# Fitting an antibody to a rhodanese-related sulfurtransferase

A surface that mixes charged side chains, hydrophobic groups and exposed backbone poses an awkward chemical problem. A binder has to cover the oily parts while compensating each polar group for the water it loses. The target here, a rhodanese-related sulfurtransferase from Actinomycetes, presented such a surface to an antibody Fv.

Target sequence: MSYAGDLAPATAWDHIAAGAVLVDVRTEGEWTHIGVPDTSALNTEPVFIQWNLANGSNNPQFLAELLQAVPTEKSLVVLCRSGARSIAAATAATAAGYTAYNVLEGFEGEPDRYGDRVVNGWKNRKLPWR

Starting heavy and light variable domains: VH: QVQLVQSGAEVKKPGASVKVSCKGSGYNFKRSYIHWVRQAPGQRLEWIGEIVNIIGKTKYNQKFKGRVTLTVDISASTAYMELSSLRSEDTAVYYCARQEYEIVLDIWGQGTLVTVSS VL: DVVMTQSPLSLPVTPGEPASISCRSSQSLLDPYGKNQLNWYLQKPGQSPQLLIYGASNRFSGVPDRFSGSGSGTDFTLKISRVEAEDVGVYYCMQSSELPLTFGQGTKVEIK

Folding the sequences together gives this model.
Amino acid sequence: MSYAGDLAPATAWDHIAAGAVLVDVRTEGEWTHIGVPDTSALNTEPVFIQWNLANGSNNPQFLAELLQAVPTEKSLVVLCRSGARSIAAATAATAAGYTAYNVLEGFEGEPDRYGDRVVNGWKNRKLPWR
Amino acid sequence: QVQLVQSGAEVKKPGASVKVSCKGSGYNFKRSYIHWVRQAPGQRLEWIGEIVNIIGKTKYNQKFKGRVTLTVDISASTAYMELSSLRSEDTAVYYCARQEYEIVLDIWGQGTLVTVSS
Amino acid sequence: DVVMTQSPLSLPVTPGEPASISCRSSQSLLDPYGKNQLNWYLQKPGQSPQLLIYGASNRFSGVPDRFSGSGSGTDFTLKISRVEAEDVGVYYCMQSSELPLTFGQGTKVEIK
């Protein structure tokens, strides 16, 4: 198993409530312009570490930043826009010794046939965000 | 009018710290970044670091090796730069500058002169 | 770090005449989306820098059309078609392709 498995957004919330750390691996532009998950109701804050840099290249410091921010004994719940980057990040975290889950649908969800992201994902599932 | 207004000039001794404020107005402060840049006398502009306002995540120029701390107070629309263990070569005008979407350093504060002398 | 090199470093001009400033980077500033991560700034005497051109060729809001930017990859040019007295100051190029952000040495434009 390359990572611990997939979680629906609501199930990811339950894991965070139980002590897992939400790791948002989107870009700074995405955090700024789209918004971010809000876990303050659970008395915790997400960890924000880009998987890919703004120029599209992979972040060579991803694991170093993760190890500095989160103890390896903590479970991770990894989130990106719609799923692909978070699987790659969860796989890398697993190789580094974490128990890491991917959040299905991501923050914004899959585009519909018009390109609009209005069906699924953290935001559309009405989980808290800011 | 979009503007960034910085705190006033400071005179410090070597080894001290300085904290410069940068208040943004006329735009959505939360949906932007603040960068810090300095200009020592006769030197080129030098990037210090950036902060992603909505989450407070920072990136720093390694030249400052843990001497700089960037923070934001979203409710006050204010960014802060703290530089510690000051040296005489830190004497410079310190600027904050905005990034909104893809346009990097589009609007600049008026600058804050920090003088470090024994 | 990406090294930015400007020429000339000093540019005395006669009002009404054109001016041209070169900027070269130590690596390509062209991003995967086809955009050049290069900005031009003017720092007038006693003022903070102000943005003139972003993305190598896009004029920022309120900047007169006598200012134009061109170039791609590693070579960039700022042109002023007819220099006015208010255009004096130090011009800087800056790359935003990677961190740290880096600036050229500056080109001081002054009236002869």

The structures and outcomes are all predictions, with no experimental measurements behind them. Numbering runs sequentially along each chain and follows no antibody scheme. Binder residues are marked heavy or light, and each variant was compared with the incumbent, the best design up to that point.

## The light-chain edge and the CDR-H2 patch

The first variant carried light P32N in CDR-L1, where the proline had rested against target Asn55. It seemed from the prediction that this substitution was favorable to binding, and the variant became the incumbent. The asparagine made a backbone-to-backbone hydrogen bond with target Asn55, and it both touched target Gly56 and bonded to its backbone. Light Asp31 and light Tyr33 gained contacts with the same target loop. Proline lacks an amide hydrogen and restricts the chain, so removing it probably let the two backbones pair.

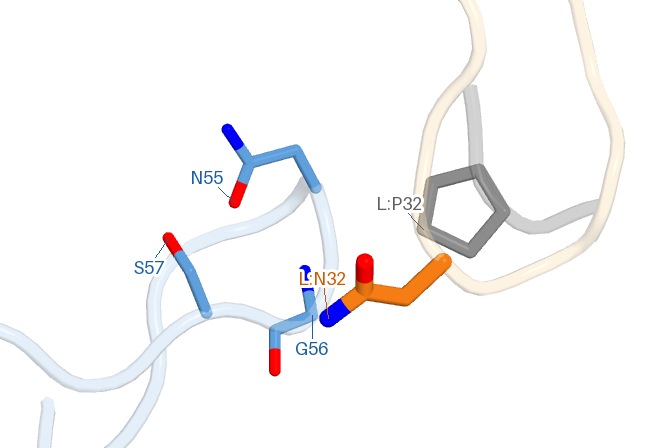
Light P32N beside target Asn55, Gly56 and Ser57, with the old side chain in gray, the new one in orange and target residues in blue. Dashes in these pictures mark polar contacts in a single prediction; the text follows the consensus of the predictions, so the two can differ.

Next, heavy I55K was combined with light N32Y and light Y33I. Heavy Ile55 had nestled against target Trp31, Val36 and Phe48, while both light residues had met target Asn55 and Gly56. If these substitutions were made, the binder was predicted to bind far worse, so the incumbent stayed. No reliable pose emerged. Placing a charged lysine on a hydrophobic patch was a plausible cost, but its effect could not be separated from the light-chain changes.

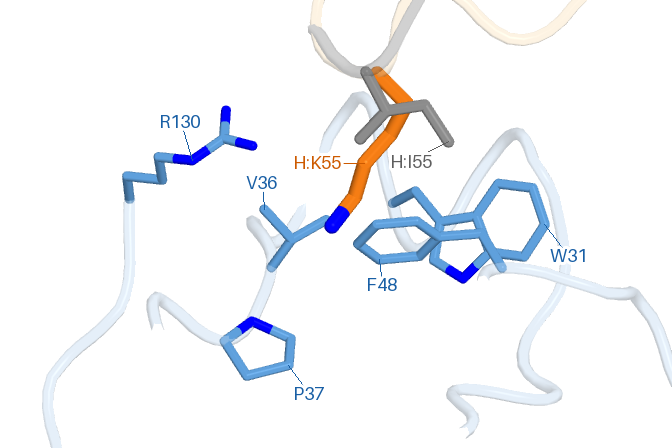
Heavy I55K, laid onto the earlier design's pose, near target Trp31, Val36 and Phe48.

Heavy V52H changed a CDR-H2 valine that lay against target Glu28. Put simply, it made the modelled binder stick far less tightly, and it was dropped. The complex was too uncertain for contacts to be read. The imidazole ring may have been too large or too polar for a space that suited valine.

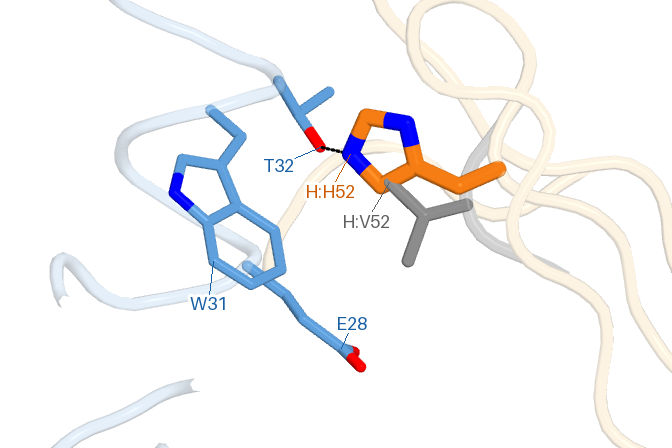
Heavy V52H beside target Glu28, Trp31 and Thr32.

## Around the target's Thr32 helix and Asn55 loop

Another variant joined heavy R31H, light N32Y and light S97T. Heavy Arg31 had hydrogen-bonded to the backbone of target Thr32, light Asn32 had engaged target Asn55 and Gly56, and the backbone of light Ser97 had bonded to target Asn55. Where these substitutions were made, computed affinity fell sharply, and none was kept. With three changes and no trustworthy pose, the loss could not be assigned to any one of them.

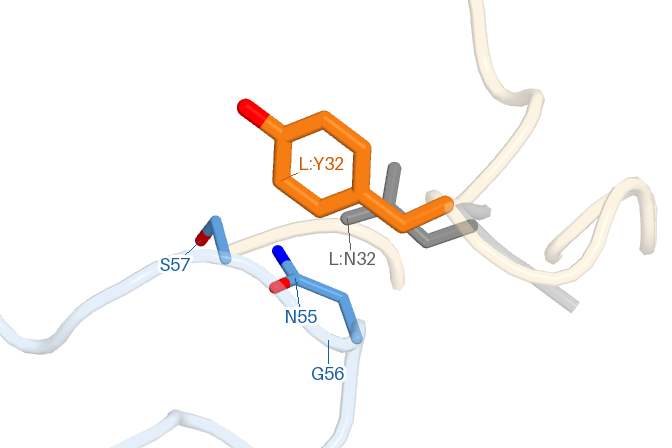
Light N32Y beside target Asn55, Gly56 and Ser57.

Heavy Y101E replaced a CDR-H3 tyrosine that leaned on target His33 and bonded to it through the binder's backbone. This substitution, placed in the incumbent, seemed inconsequential for predicted binding, and tyrosine was retained. Glutamate kept both contacts, which suggested that neither required an aromatic ring.

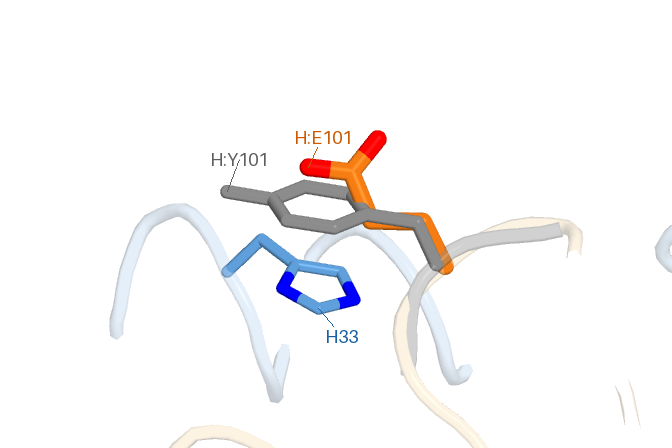
Heavy Y101E beside target His33.

Heavy R31K, S32T and I54P came together. Heavy Arg31 had bonded to the backbone of target Thr32, a residue that heavy Ser32 only grazed. Heavy Ile54 had touched target Val36 and made a backbone hydrogen bond to target Arg130. If all three were made, binding was expected to be much worse, and the incumbent stood. The binder could not be placed with confidence. Proline might have distorted CDR-H2, or lysine might have been a poor stand-in for arginine, but neither possibility was isolated.

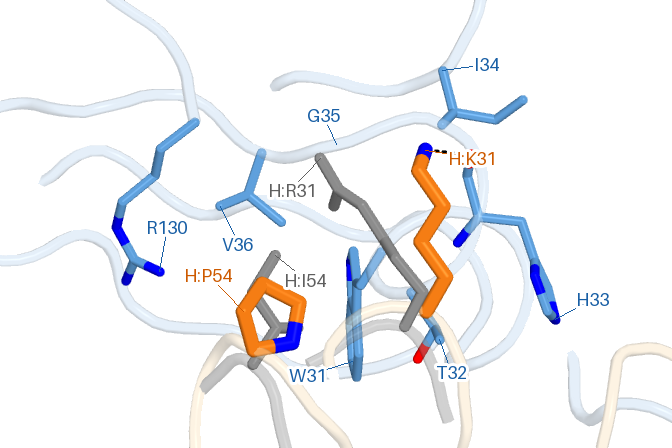
Heavy R31K and I54P near target Trp31, Thr32, Val36 and Arg130.

Light D31H altered a CDR-L1 aspartate that sat against target Asn55. In plain terms, it made the binder stick less tightly in the prediction, so aspartate stayed. Histidine still touched target Asn55 and added a hydrogen bond to the backbone of target Ala54, while heavy Arg31 gained packing on target Thr32. However, light Ser97 lost its backbone bond to target Asn55. That loss may have outweighed the gains, a reminder to look beyond the substituted residue.

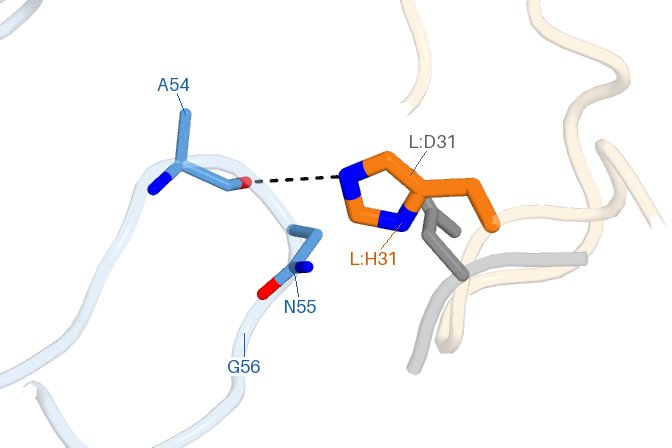
Light D31H beside target Ala54, Asn55 and Gly56.

Heavy R31Y changed only the CDR-H1 arginine that bonded to the backbone of target Thr32. Where this substitution was made, predicted affinity dropped steeply, and arginine was kept. There was no dependable pose to inspect. A rigid aromatic ring probably could not reproduce the flexible reach and hydrogen bonding of arginine. Both earlier combinations that removed this arginine had also fared very badly, consistent with that reading.

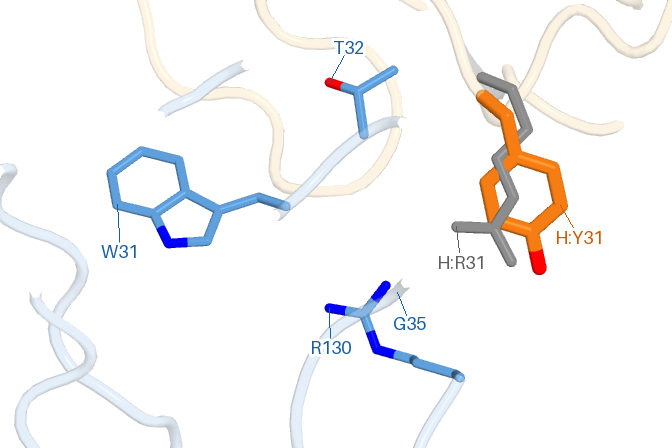
Heavy R31Y near target Trp31, Thr32, Gly35 and Arg130.

Light N32H exchanged the asparagine that paired with the backbones of target Asn55 and Gly56. It seemed to make little difference to computed binding, and the incumbent was unchanged. Histidine preserved the existing contacts and also reached target Ser57. Backbone pairing, which either residue could supply, apparently mattered more than the extra touch.

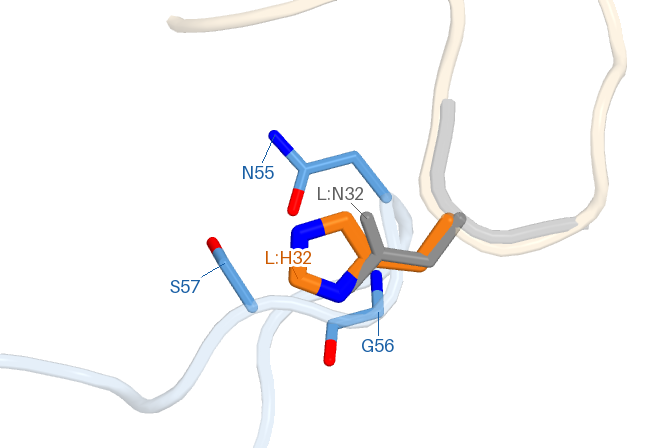
Light N32H beside target Asn55, Gly56 and Ser57.

Heavy I54S, heavy E100Y and light D31Q spanned three loops. Heavy Ile54 had contacted target Val36 and Arg130, heavy Glu100 had scarcely reached target His33, and light Asp31 had rested on target Asn55. If this set was introduced, the binder was predicted to bind far worse, and it was not carried forward. No convincing arrangement of the complex was found. Serine would offer less hydrophobic surface to target Val36, although either accompanying substitution could also have been responsible.

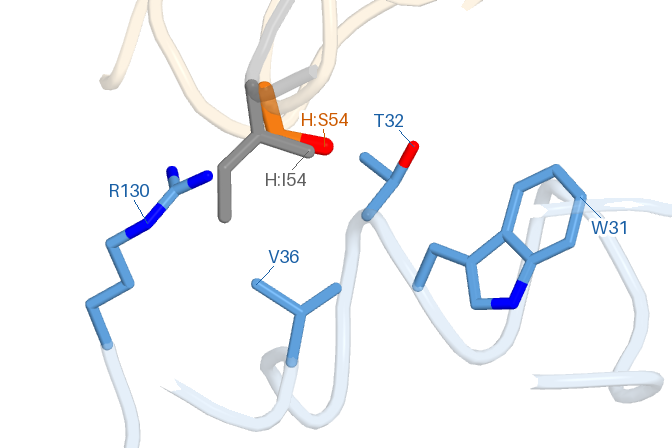
Heavy I54S, laid onto the earlier design's pose, near target Trp31, Thr32, Val36 and Arg130.

Light S97Y replaced the CDR-L3 serine whose backbone bonded to target Asn55. Put simply, it made the modelled binder stick more tightly, and this variant became the incumbent. Tyrosine kept the backbone bond and also packed against target Asn55. The likely benefit was added contact surface around a hydrogen bond that was already in place.

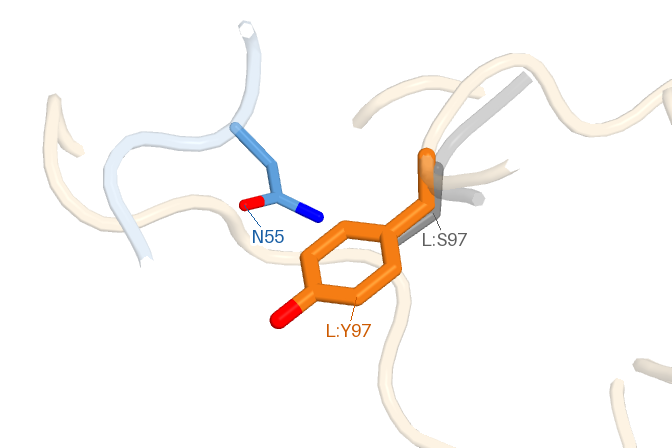
Light S97Y beside target Asn55.

## Contacts at target Glu28 and Gly56

Heavy S32T and heavy Y33T were then combined with light N32I. Heavy Ser32 had only brushed target Thr32. Heavy Tyr33 had lain across target Glu28, Gly29 and Thr32, bonding to the glycine's backbone, and light Asn32 had engaged target Asn55 and Gly56. Where these substitutions were made, predicted affinity climbed, and all three passed into the incumbent.

Heavy Thr33 now touched target Glu28 and hydrogen-bonded to it, while heavy Thr32 remained marginal. Light Ile32 kept the backbone pairing with target Asn55 and the packing on target Gly56, but lost the hydrogen bond to the latter. Heavy Ile54 also gained contact with target Thr32. A compact hydroxyl-bearing residue may have suited the target's carboxylate, though no variant tested that change alone.

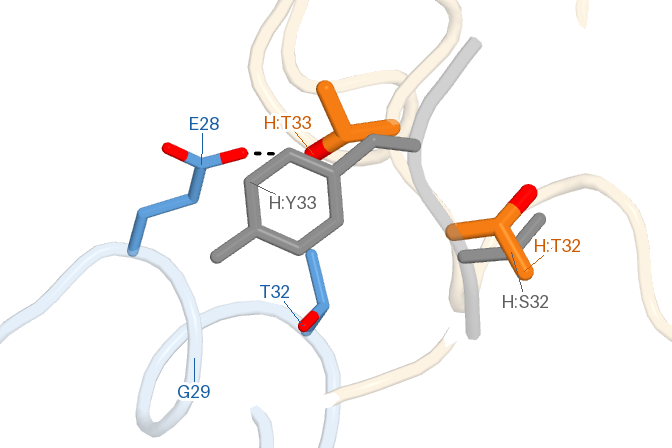
Heavy Y33T and S32T beside target Glu28, Gly29 and Thr32.

Light I32N put asparagine back in place of the isoleucine that contacted target Asn55 and Gly56. In this incumbent, the substitution seemed inconsequential for predicted binding, so isoleucine remained. The hydrogen bond to the backbone of target Gly56 returned without evident benefit. This suggested that the preceding gain had come mainly from one or both heavy-chain substitutions.

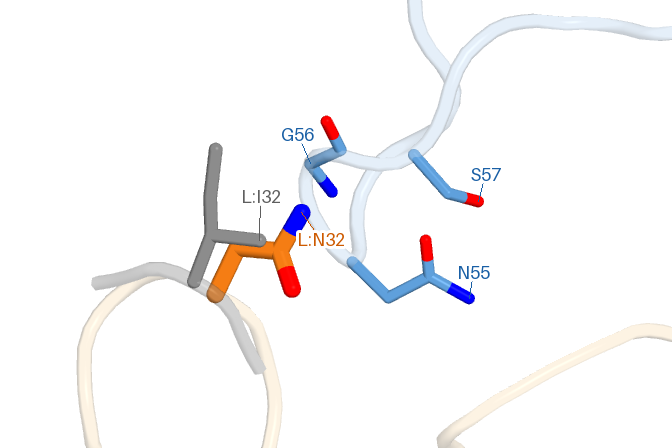
Light I32N beside target Asn55, Gly56 and Ser57.

Heavy V52H was tried again, now with threonine at heavy position 33 and with the valine still resting on target Glu28. If it was made in this setting, the binder was predicted to bind far worse, and valine stayed. Histidine touched target Glu28 and hydrogen-bonded to it, but heavy Lys57 lost its packing on target Phe48. The larger ring may have nudged CDR-H2 away from the hydrophobic patch, which would also fit its earlier result.

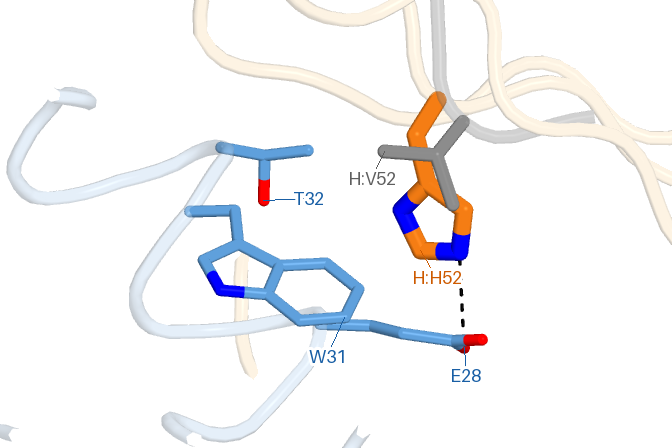
Heavy V52H with target Glu28, Trp31 and Thr32.

## The interface as a whole

The best design overall differed from the start by heavy S32T, heavy Y33T, light P32I and light S97Y. Its predicted binding was far better than that of the starting design, and its interface was modelled with confidence.

Final sequences: VH: QVQLVQSGAEVKKPGASVKVSCKGSGYNFKRTTIHWVRQAPGQRLEWIGEIVNIIGKTKYNQKFKGRVTLTVDISASTAYMELSSLRSEDTAVYYCARQEYEIVLDIWGQGTLVTVSS VL: DVVMTQSPLSLPVTPGEPASISCRSSQSLLDIYGKNQLNWYLQKPGQSPQLLIYGASNRFSGVPDRFSGSGSGTDFTLKISRVEAEDVGVYYCMQSYELPLTFGQGTKVEIK

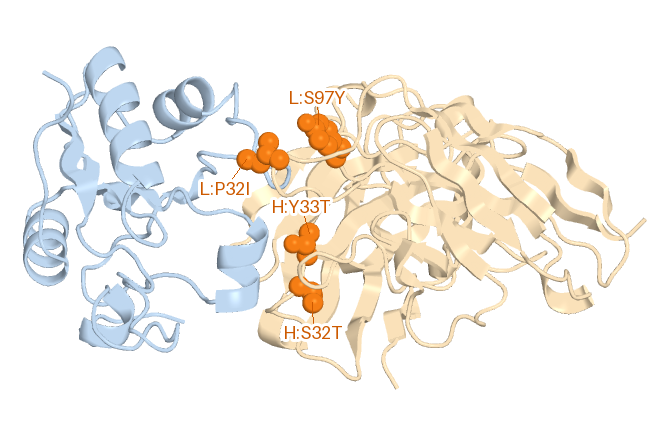
The whole final complex, with the target in pale blue, the binder in pale orange and side chains that differ from the start as orange spheres.

On the heavy chain, the predictions favored a design with hydrophobic Ile54 and Ile55 over the patch formed by target Trp31, Val36 and Phe48, although those isoleucines were only changed in combinations. Heavy Lys57 and Lys59 formed salt bridges with target Glu65 and were never varied. Near target Glu28, the preferred residues were compact: valine at heavy 52 and, less certainly, threonine at heavy 33. Arginine was favored at heavy 31 beside target Thr32, whereas heavy 101 accepted either tyrosine or glutamate.

On the light chain, the predictions favored a close hold on target Asn55, with aspartate at position 31, tyrosine at 97 and a backbone free to pair at 32, where asparagine, histidine and isoleucine all served. They argued against proline at light 32, histidine at light 31 or heavy 52, and tyrosine at heavy 31. More tentatively, they discouraged lysine at heavy 55, serine or proline at heavy 54, and tyrosine at light 32. They also gave no reward for a new hydrogen bond that came at the expense of a neighboring residue's contact.